# Shaping a nanobody's interface with an opioid growth factor receptor-related protein

The target is an opioid growth factor receptor-related protein from Gammaproteobacteria.

Target sequence: HFWLEHDHKYIQVLFPIDEGTKFNQHAPLVTQADREAFANSEELRIAHLKVLDLLLDFWGLQRDGCEISSLLELSPANHVWLKSHDHNQLRLTRAIRSLYLLGNEQIAANLCDFLVAAARETGMVSDKTVEYWRNALKG

Starting nanobody, numbered sequentially along its chain: QVQLQESGGGLVQPGGSLRLSCAASGSVSDLKLMGWYRQAPGKQREPVAISTFAGFTYYAEPVKGRFTISRDNAQNKVYLQMNSLKPEDTAVYYCWLHQLERDEESWGQGTQVTVSS

The predicted pose of the binder on its target:
Amino acid sequence: HFWLEHDHKYIQVLFPIDEGTKFNQHAPLVTQADREAFANSEELRIAHLKVLDLLLDFWGLQRDGCEISSLLELSPANHVWLKSHDHNQLRLTRAIRSLYLLGNEQIAANLCDFLVAAARETGMVSDKTVEYWRNALKG
Amino acid sequence: QVQLQESGGGLVQPGGSLRLSCAASGSVSDLKLMGWYRQAPGKQREPVAISTFAGFTYYAEPVKGRFTISRDNAQNKVYLQMNSLKPEDTAVYYCWLHQLERDEESWGQGTQVTVSS
Repeated sequence: HFWLEHDHKYIQVLFPIDEGTKFNQHAPLVTQADREAFANSEELRIAHLKVLDLLLDFWGLQRDGCEISSLLELSPANHVWLKSHDHNQLRLTRAIRSLYLLGNEQIAANLCDFLVAAARETGMVSDKTVEYWRNALKG
Repeated sequence: QVQLQESGGGLVQPGGSLRLSCAASGSVSDLKLMGWYRQAPGKQREPVAISTFAGFTYYAEPVKGRFTISRDNAQNKVYLQMNSLKPEDTAVYYCWLHQLERDEESWGQGTQVTVSS
């Protein structure tokens, strides 16, 4: 999991979204053709979820079907994103958005719901981050 | 075990083109990244271009618009088309494959690209 902490290129390539960033204006952008290709290909959607499962493991989470859960107690020791600020909070936003755009809307929504509930239960995540997570499902 | 074999390097004048090829053999997983890194003398090895199993691509800023990565998933090959080459592109180019589930990287032996007048 070392590469996830130190190489932002991986997250941008594995979870492309419909807008670039100031740090990488040339990140791959999801087009309408990409959305249609994923909508029409169960194989592509499944592959995307396999990548999600690797990242979920790194984030202290798991997926069963459409459901997101944690086998471990919610804590910063088990969940790197449970703190006031962490780059993984933005990576989670990107994952939610990419899954939503590319044909896994229910899983994106369930991931968002889990994260929001965890933020509320622990009080460790800022309201701004929760807003970013929720906004990833819009549009 | 995955083995990577590069080809296509060489000497080229500024503004020229080269096409690198890499073939992967052995037990290659479906969930992988393939691509190219390079190392110039006295510098750290850096990513150049990366392709995902879904066809999305990453390019390092200095090569964007000039280099194009492509892959043949059926034959486990990856290619790098390098256009408008500059002296700054001079480096050893390494084929790279990352099997994500095992967090296991494989590297080719490298092929020299030299851009010089």

All structures and outcomes here are computed predictions, not laboratory measurements.

## The surface around target Tyr10 and Val13

Q: The first mutant has isoleucine in place of both Leu33 and Thr52, tryptophan in place of Phe53 and aspartate in place of Glu105. Leu33 touches target Tyr10, Thr52 meets Val13, Phe53 meets Ala47 and Val51, and Glu105 grazes Tyr10. Is this a better binder?

A: No, it is predicted to be poorer than the start. No reliable pose emerges to explain why.

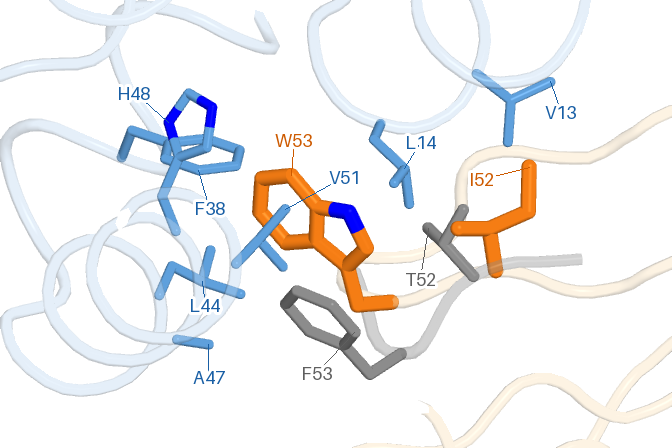
Binder swaps to Trp53 and Ile52 (old side chains gray, new orange) near target Val13, Ala47 and Val51 (blue). These views use one predicted model apiece and draw its polar contacts as dashes; the description keeps to bonds found in a majority of the models.

Q: Binder Leu33 rests on target Tyr10, and Leu100 on target Trp3. Would serine in place of Leu33 and alanine in place of Leu100 bind better or worse?

A: Worse than the start, by prediction, with no dependable pose. Both swaps plausibly remove nonpolar surface that covers the target's aromatic rings.

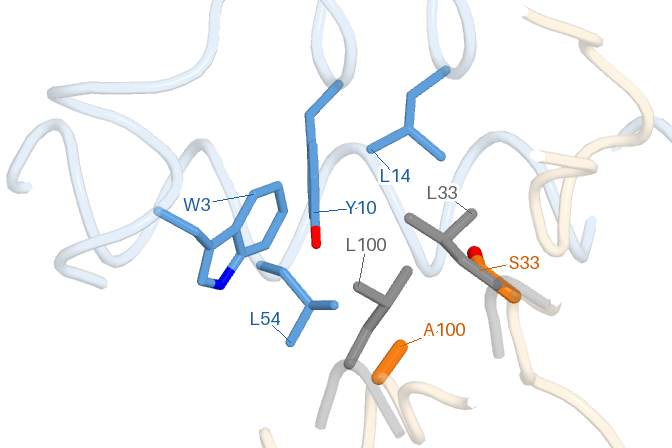
Binder swaps to Ala100 and Ser33, overlaid on the earlier pose, near target Trp3 and Tyr10.

Q: This mutant has isoleucine in place of Leu33, serine in place of Thr52, tryptophan in place of Tyr58 and leucine in place of His98. The first three originals touch target Tyr10, Val13 and Lys9, respectively. His98 contacts target Trp3 and Tyr10, hydrogen-bonding to the latter. Is this bad news for binding?

A: No, predicted binding improves greatly, and all four swaps enter the best design so far. Ile33 adds target Leu14, Ser52 hydrogen-bonds to target Val13's backbone, and Trp58 adds target His26. Leu98 keeps both aromatic neighbors without the hydrogen bond. Binder Ile50, Phe53 and Phe56 gain target Lys9, Leu14 and Val13, respectively. A closer fit seems likely, though no single swap can be credited.

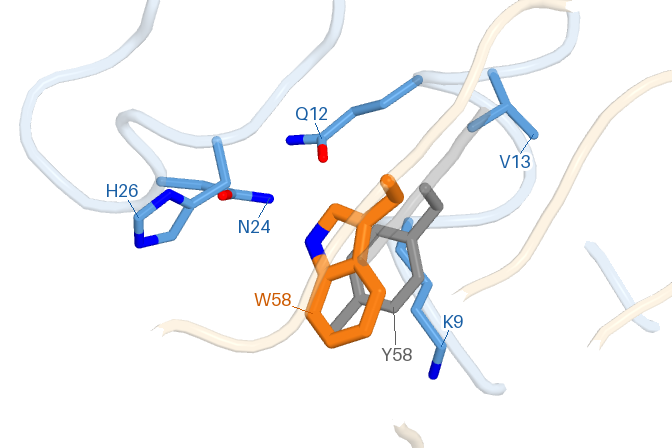
Tryptophan in place of binder Tyr58, near target Lys9 and His26.

## CDR2 and the neighboring loops

Q: Take isoleucine in place of Leu31, valine in place of Ala54, leucine in place of Phe56 and methionine in place of Leu100. Leu31 touches target Lys50 and Val51, and Ala54 target Phe38. Phe56 spans target Val13, Pro16, Pro28, Asp34 and Phe38, while Leu100 meets target Trp3, Leu14 and Val51. Could this cost some grip?

A: Yes, the predicted grip loosens sharply and the placement becomes uncertain. All four positions stay hydrophobic, which suggests that shape matters too.

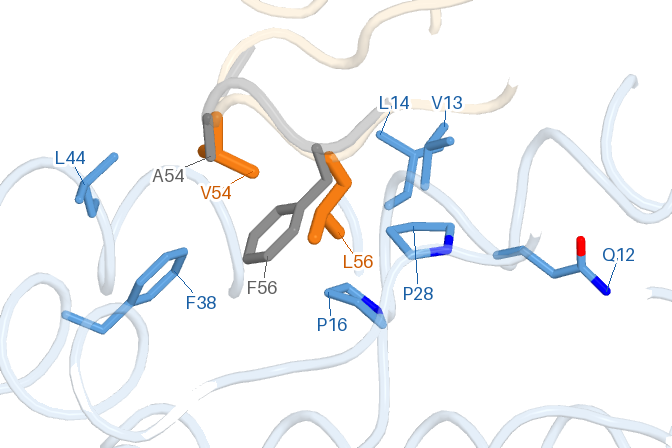
Binder swaps to Leu56 and Val54, overlaid on the earlier pose, near target Pro16, Pro28 and Phe38.

Q: Leucine in place of Phe56 now accompanies phenylalanine in place of both Trp58 and Trp96, and histidine in place of Tyr59. Phe56 covers the patch around target Pro16, Trp58 touches target Lys9 and His26, Trp96 meets target Tyr10, and Tyr59 skims His26. Does this disrupt association?

A: Yes, modelled association is severely disrupted. Leu56 loses target Val13 and Pro28, while Phe58 trades target Lys9 for Ala27 and Pro28. His59 has no lasting contact, and Phe96 keeps Tyr10. Binder Phe53 gains target His48, but Ser52 loses its hydrogen bond, and binder Pro47 and Ile50 leave Lys9. Smaller side chains may let CDR2 slide.

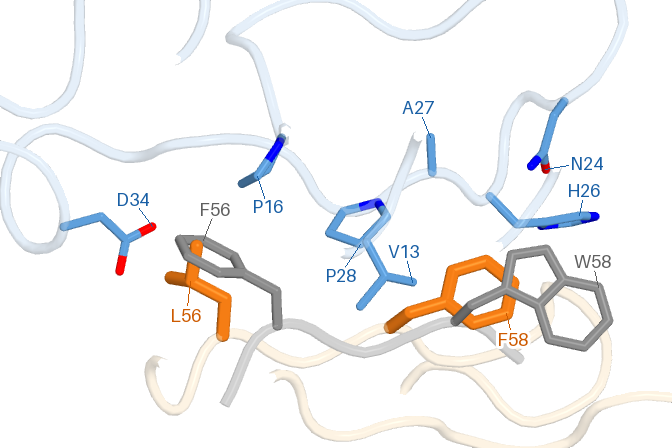
Binder swaps to Leu56 and Phe58, near target Pro16, His26 and Pro28.

Q: Binder Ser52 bonds to target Val13's backbone, Phe53 touches target Leu14, Ala47 and Val51, and Phe56 covers the proline patch. Is a mutant with aspartate in place of Ser52, serine in place of Phe53 and leucine in place of Phe56 likely to harm binding?

A: Yes, the expected harm is large, and no trustworthy pose appears. Losing two rings and putting a charge beside nonpolar Val13 could both contribute.

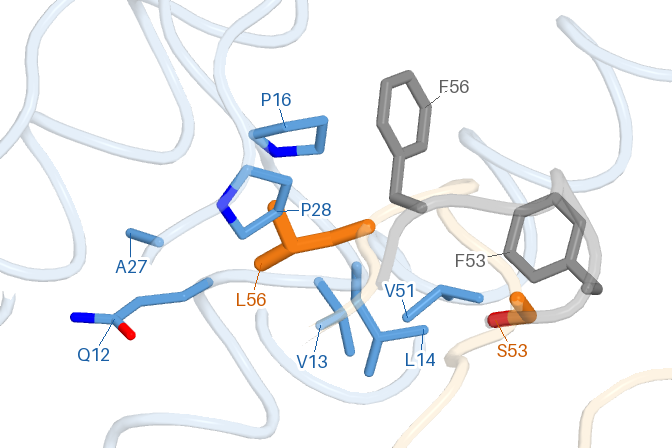
Binder swaps to Leu56 and Ser53, overlaid on the earlier pose, near target Val13, Pro16 and Val51.

Q: Consider valine in place of Leu31, leucine in place of Phe53, tyrosine in place of Phe56 and phenylalanine in place of Leu100. Phe56 lies against the target's prolines, and the others share target Val51. Does this beat the best design so far?

A: No, it is predicted to be a much poorer binder. Its placement is unresolved, so contacts cannot single out a cause.

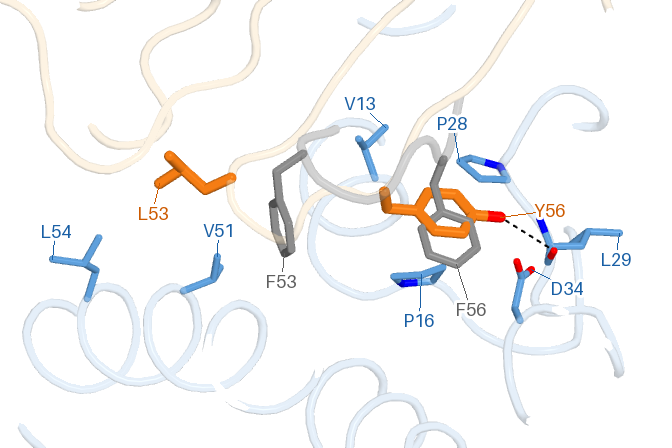
Binder swaps to Tyr56 and Leu53, near target Pro16, Asp34 and Val51.

Q: Binder Phe53 touches target Leu14, Ala47 and Val51, while Ala54 and Phe56 share target Phe38. Would valine in place of Phe53, glycine in place of Ala54 and leucine in place of Phe56 bind better or worse?

A: Far worse in the prediction, without a settled pose. Every swap shrinks a side chain, probably leaving gaps, and glycine may also loosen the loop.

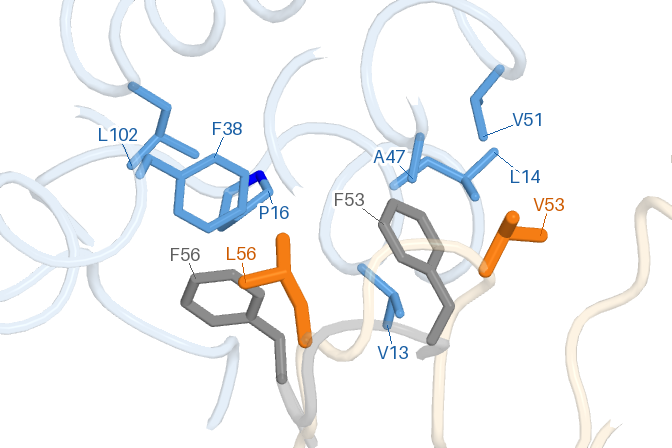
Binder swaps to Leu56 and Val53, near target Pro16, Phe38 and Val51.

## Target Trp3 and the helix bearing Val51

Q: Binder Leu31 contacts target Lys50 and Val51, and Leu98 contacts target Trp3 and Tyr10. Is tyrosine in place of Leu31, with phenylalanine in place of Leu98, bad news?

A: Yes, very bad news for predicted binding. No convincing pose is found, perhaps because rigid rings crowd spaces that suit leucine.

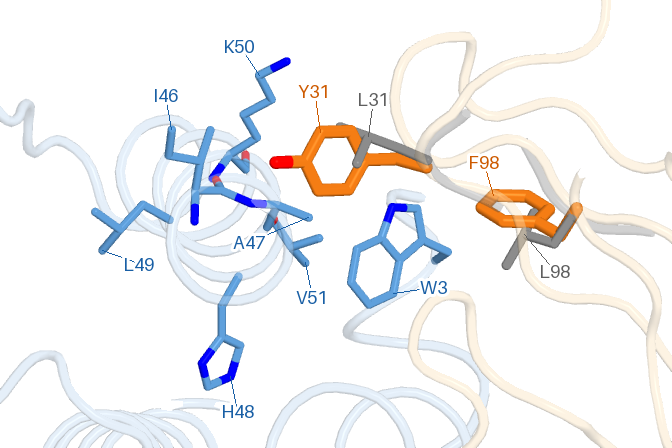
Binder swaps to Tyr31 and Phe98, overlaid on the earlier pose, near target Trp3, Lys50 and Val51.

Q: This mutant has serine in place of Leu31, tryptophan in place of Phe53, tyrosine in place of Leu100 and glycine in place of Glu101. The first three originals share target Val51, and Glu101 touches target Leu54. Could the grip suffer?

A: Yes, the computed grip weakens greatly and the pose is unclear. Reshaping so much of the surface facing one helix may spoil the fit.

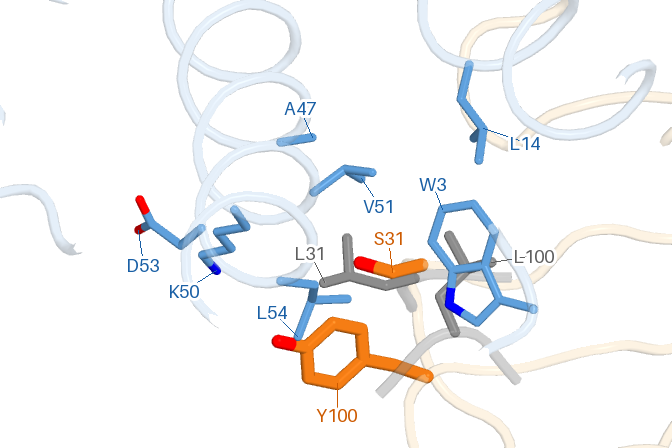
Binder swaps to Tyr100 and Ser31, overlaid on the earlier pose, near target Trp3, Val51 and Leu54.

Q: Binder Ala54 touches target Phe38. Asp103 lies against target Phe2 and Trp3, hydrogen-bonding to Trp3's backbone. Do phenylalanine in place of Ala54 and serine in place of Asp103 disrupt association?

A: No, predicted association is promoted, and both swaps are kept. Phe54 reaches target Leu14, Phe38, Leu44, Ala47, His48 and Val51, while Ser103 preserves aspartate's contacts. Binder Ile33 gains target Val13, and Phe53 gives up Leu14. The new ring probably fills a mostly hydrophobic pocket, although neither swap is tested alone.

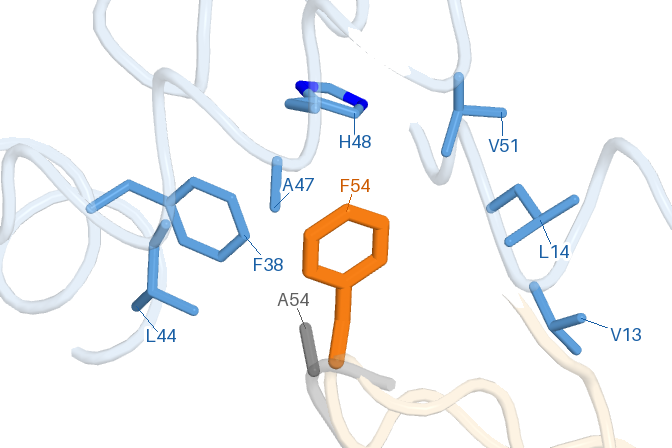
Phenylalanine in place of binder Ala54, near target Leu14, Phe38, Leu44 and His48.

Q: Binder Leu31 now touches target Lys50, and Ser103 holds target Phe2 and Trp3. Is tryptophan in place of both Leu31 and Ser103 likely to be harmful?

A: Yes, it is predicted to be very harmful. Trp31 adds target Ala47, but Trp103 moves to target His1, Leu54 and Leu55. The hydrogen bonds from binder positions 100 and 103 to Trp3 vanish, and Leu98 loses target Tyr10. The added bulk seems to displace CDR3.

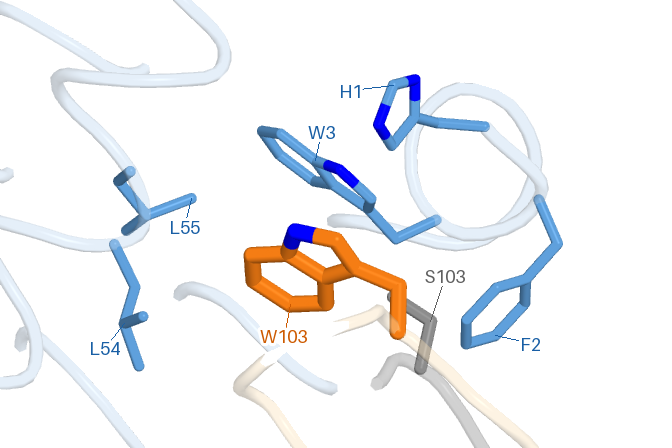
Tryptophan in place of binder Ser103, near target His1, Trp3 and Leu54.

## The CDR2 face and its edges

Q: Take isoleucine in place of Phe56, tyrosine in place of both Thr57 and Trp58, and methionine in place of Ser103. Phe56 covers the proline patch and target Leu102, and Thr57 brushes target Val13, His26 and Pro28. Trp58 meets target Lys9, and Ser103 target Phe2 and Trp3. Is this a better binder?

A: No, it is modelled as far poorer. Ile56 retains only target Pro16 and Pro28, Tyr58 shifts to Pro28, and Tyr57 grazes it. Met103 moves to target Leu4 and Tyr10. Binder Pro47 and Ile50 leave Lys9, and Ser52 loses its hydrogen bond, again suggesting that CDR2 slips.

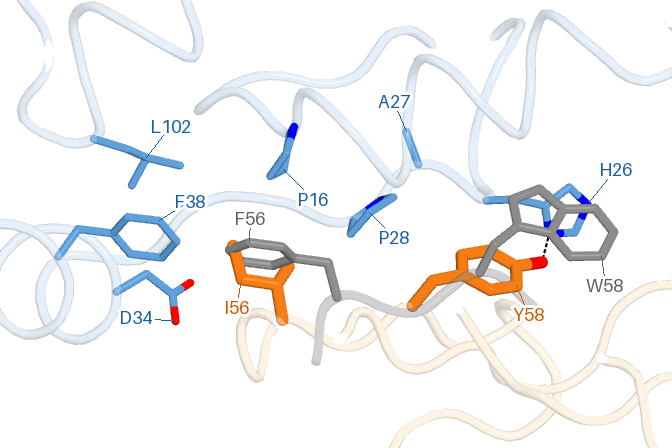
Binder swaps to Ile56 and Tyr58, near target Pro16, His26 and Pro28.

Q: Binder Ser29 and Lys32 make no persistent contact, and Thr57 only brushes target Val13, His26 and Pro28. Would leucine in place of Ser29, asparagine in place of Lys32 and alanine in place of Thr57 bind better or worse?

A: Better, by prediction, so all three carry forward. Their own contacts are unchanged and do not explain the gain. Elsewhere, binder Leu31 gains target Val51, Ser52 gains target Leu14, and Lys64 hydrogen-bonds to target Gln25's backbone. Phe54 leaves Val51, and Ser103 stops packing against target Trp3. The effect may be indirect.

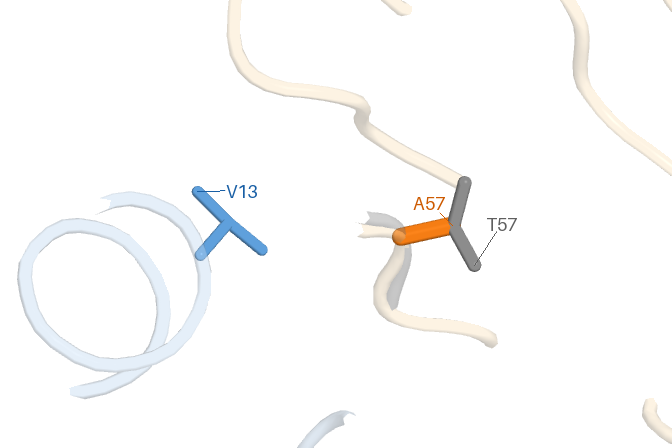
Alanine in place of binder Thr57, near target Val13.

Q: Binder Ile50 touches target Lys9, Tyr10 and Val13, Phe53 meets target Ala47 and Val51, and Leu100 meets target Trp3, Leu14 and Val51. Are valine in place of Ile50, methionine in place of Phe53 and tyrosine in place of Leu100 bad news?

A: Yes, predicted binding falls steeply. Val50 keeps only Lys9, Met53 merely skims Leu14 and Val51, and Tyr100 loses Val51 and the backbone hydrogen bond to Trp3. Binder Lys64 gains target His26, but binder Ser52 and Phe54 leave Leu14, and Leu31 leaves Val51. Thinner hydrophobic packing is the likely cause.

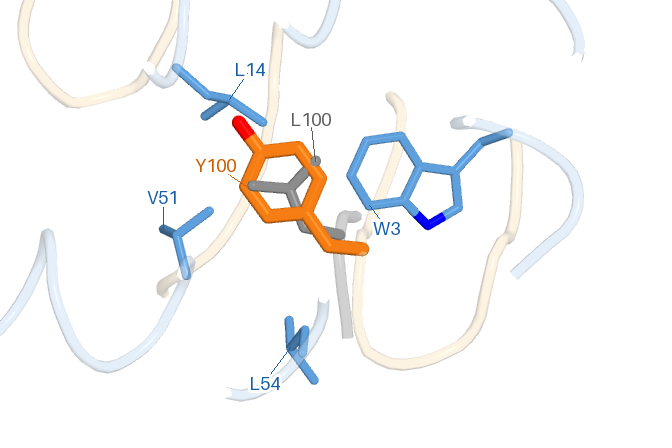
Tyrosine in place of binder Leu100, near target Trp3, Leu14 and Val51.

## The whole interface

The best design overall carries Leu29, Asn32, Ile33, Ser52, Phe54, Ala57, Trp58, Leu98 and Ser103. It has a confidently modelled interface and is predicted to bind far better than the start.

Final sequence: QVQLQESGGGLVQPGGSLRLSCAASGSVLDLNIMGWYRQAPGKQREPVAISSFFGFAWYAEPVKGRFTISRDNAQNKVYLQMNSLKPEDTAVYYCWLLQLERSEESWGQGTQVTVSS

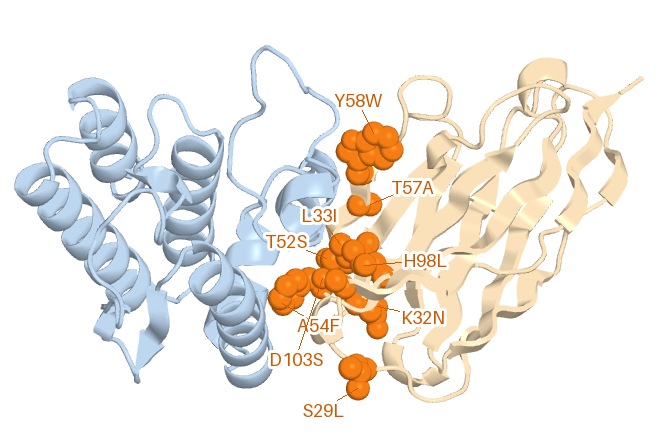
The final complex, with the target pale blue, the binder pale orange and side chains changed from the start as orange spheres.

The predictions favor an aromatic CDR2: Phe53 against target Ala47 and Val51, Phe54 in the pocket by target Phe38, Phe56 across target Pro16 and Pro28, and Trp58 beside target Lys9 and His26. A small hydroxyl side chain at binder position 52 supplies a hydrogen bond to target Val13's backbone.

Around these, they favor branched aliphatic side chains: Leu31 by target Val51, Ile33 and Ile50 by target Tyr10 and Val13, and Leu98 and Leu100 by target Trp3.

They disfavor mutants that replace binder Leu31, Phe53, Phe56 or Leu100, shrink Trp58, or put bulk at position 103, even when the new residue is hydrophobic. Because every mutant combines swaps, these preferences for individual positions remain inferences.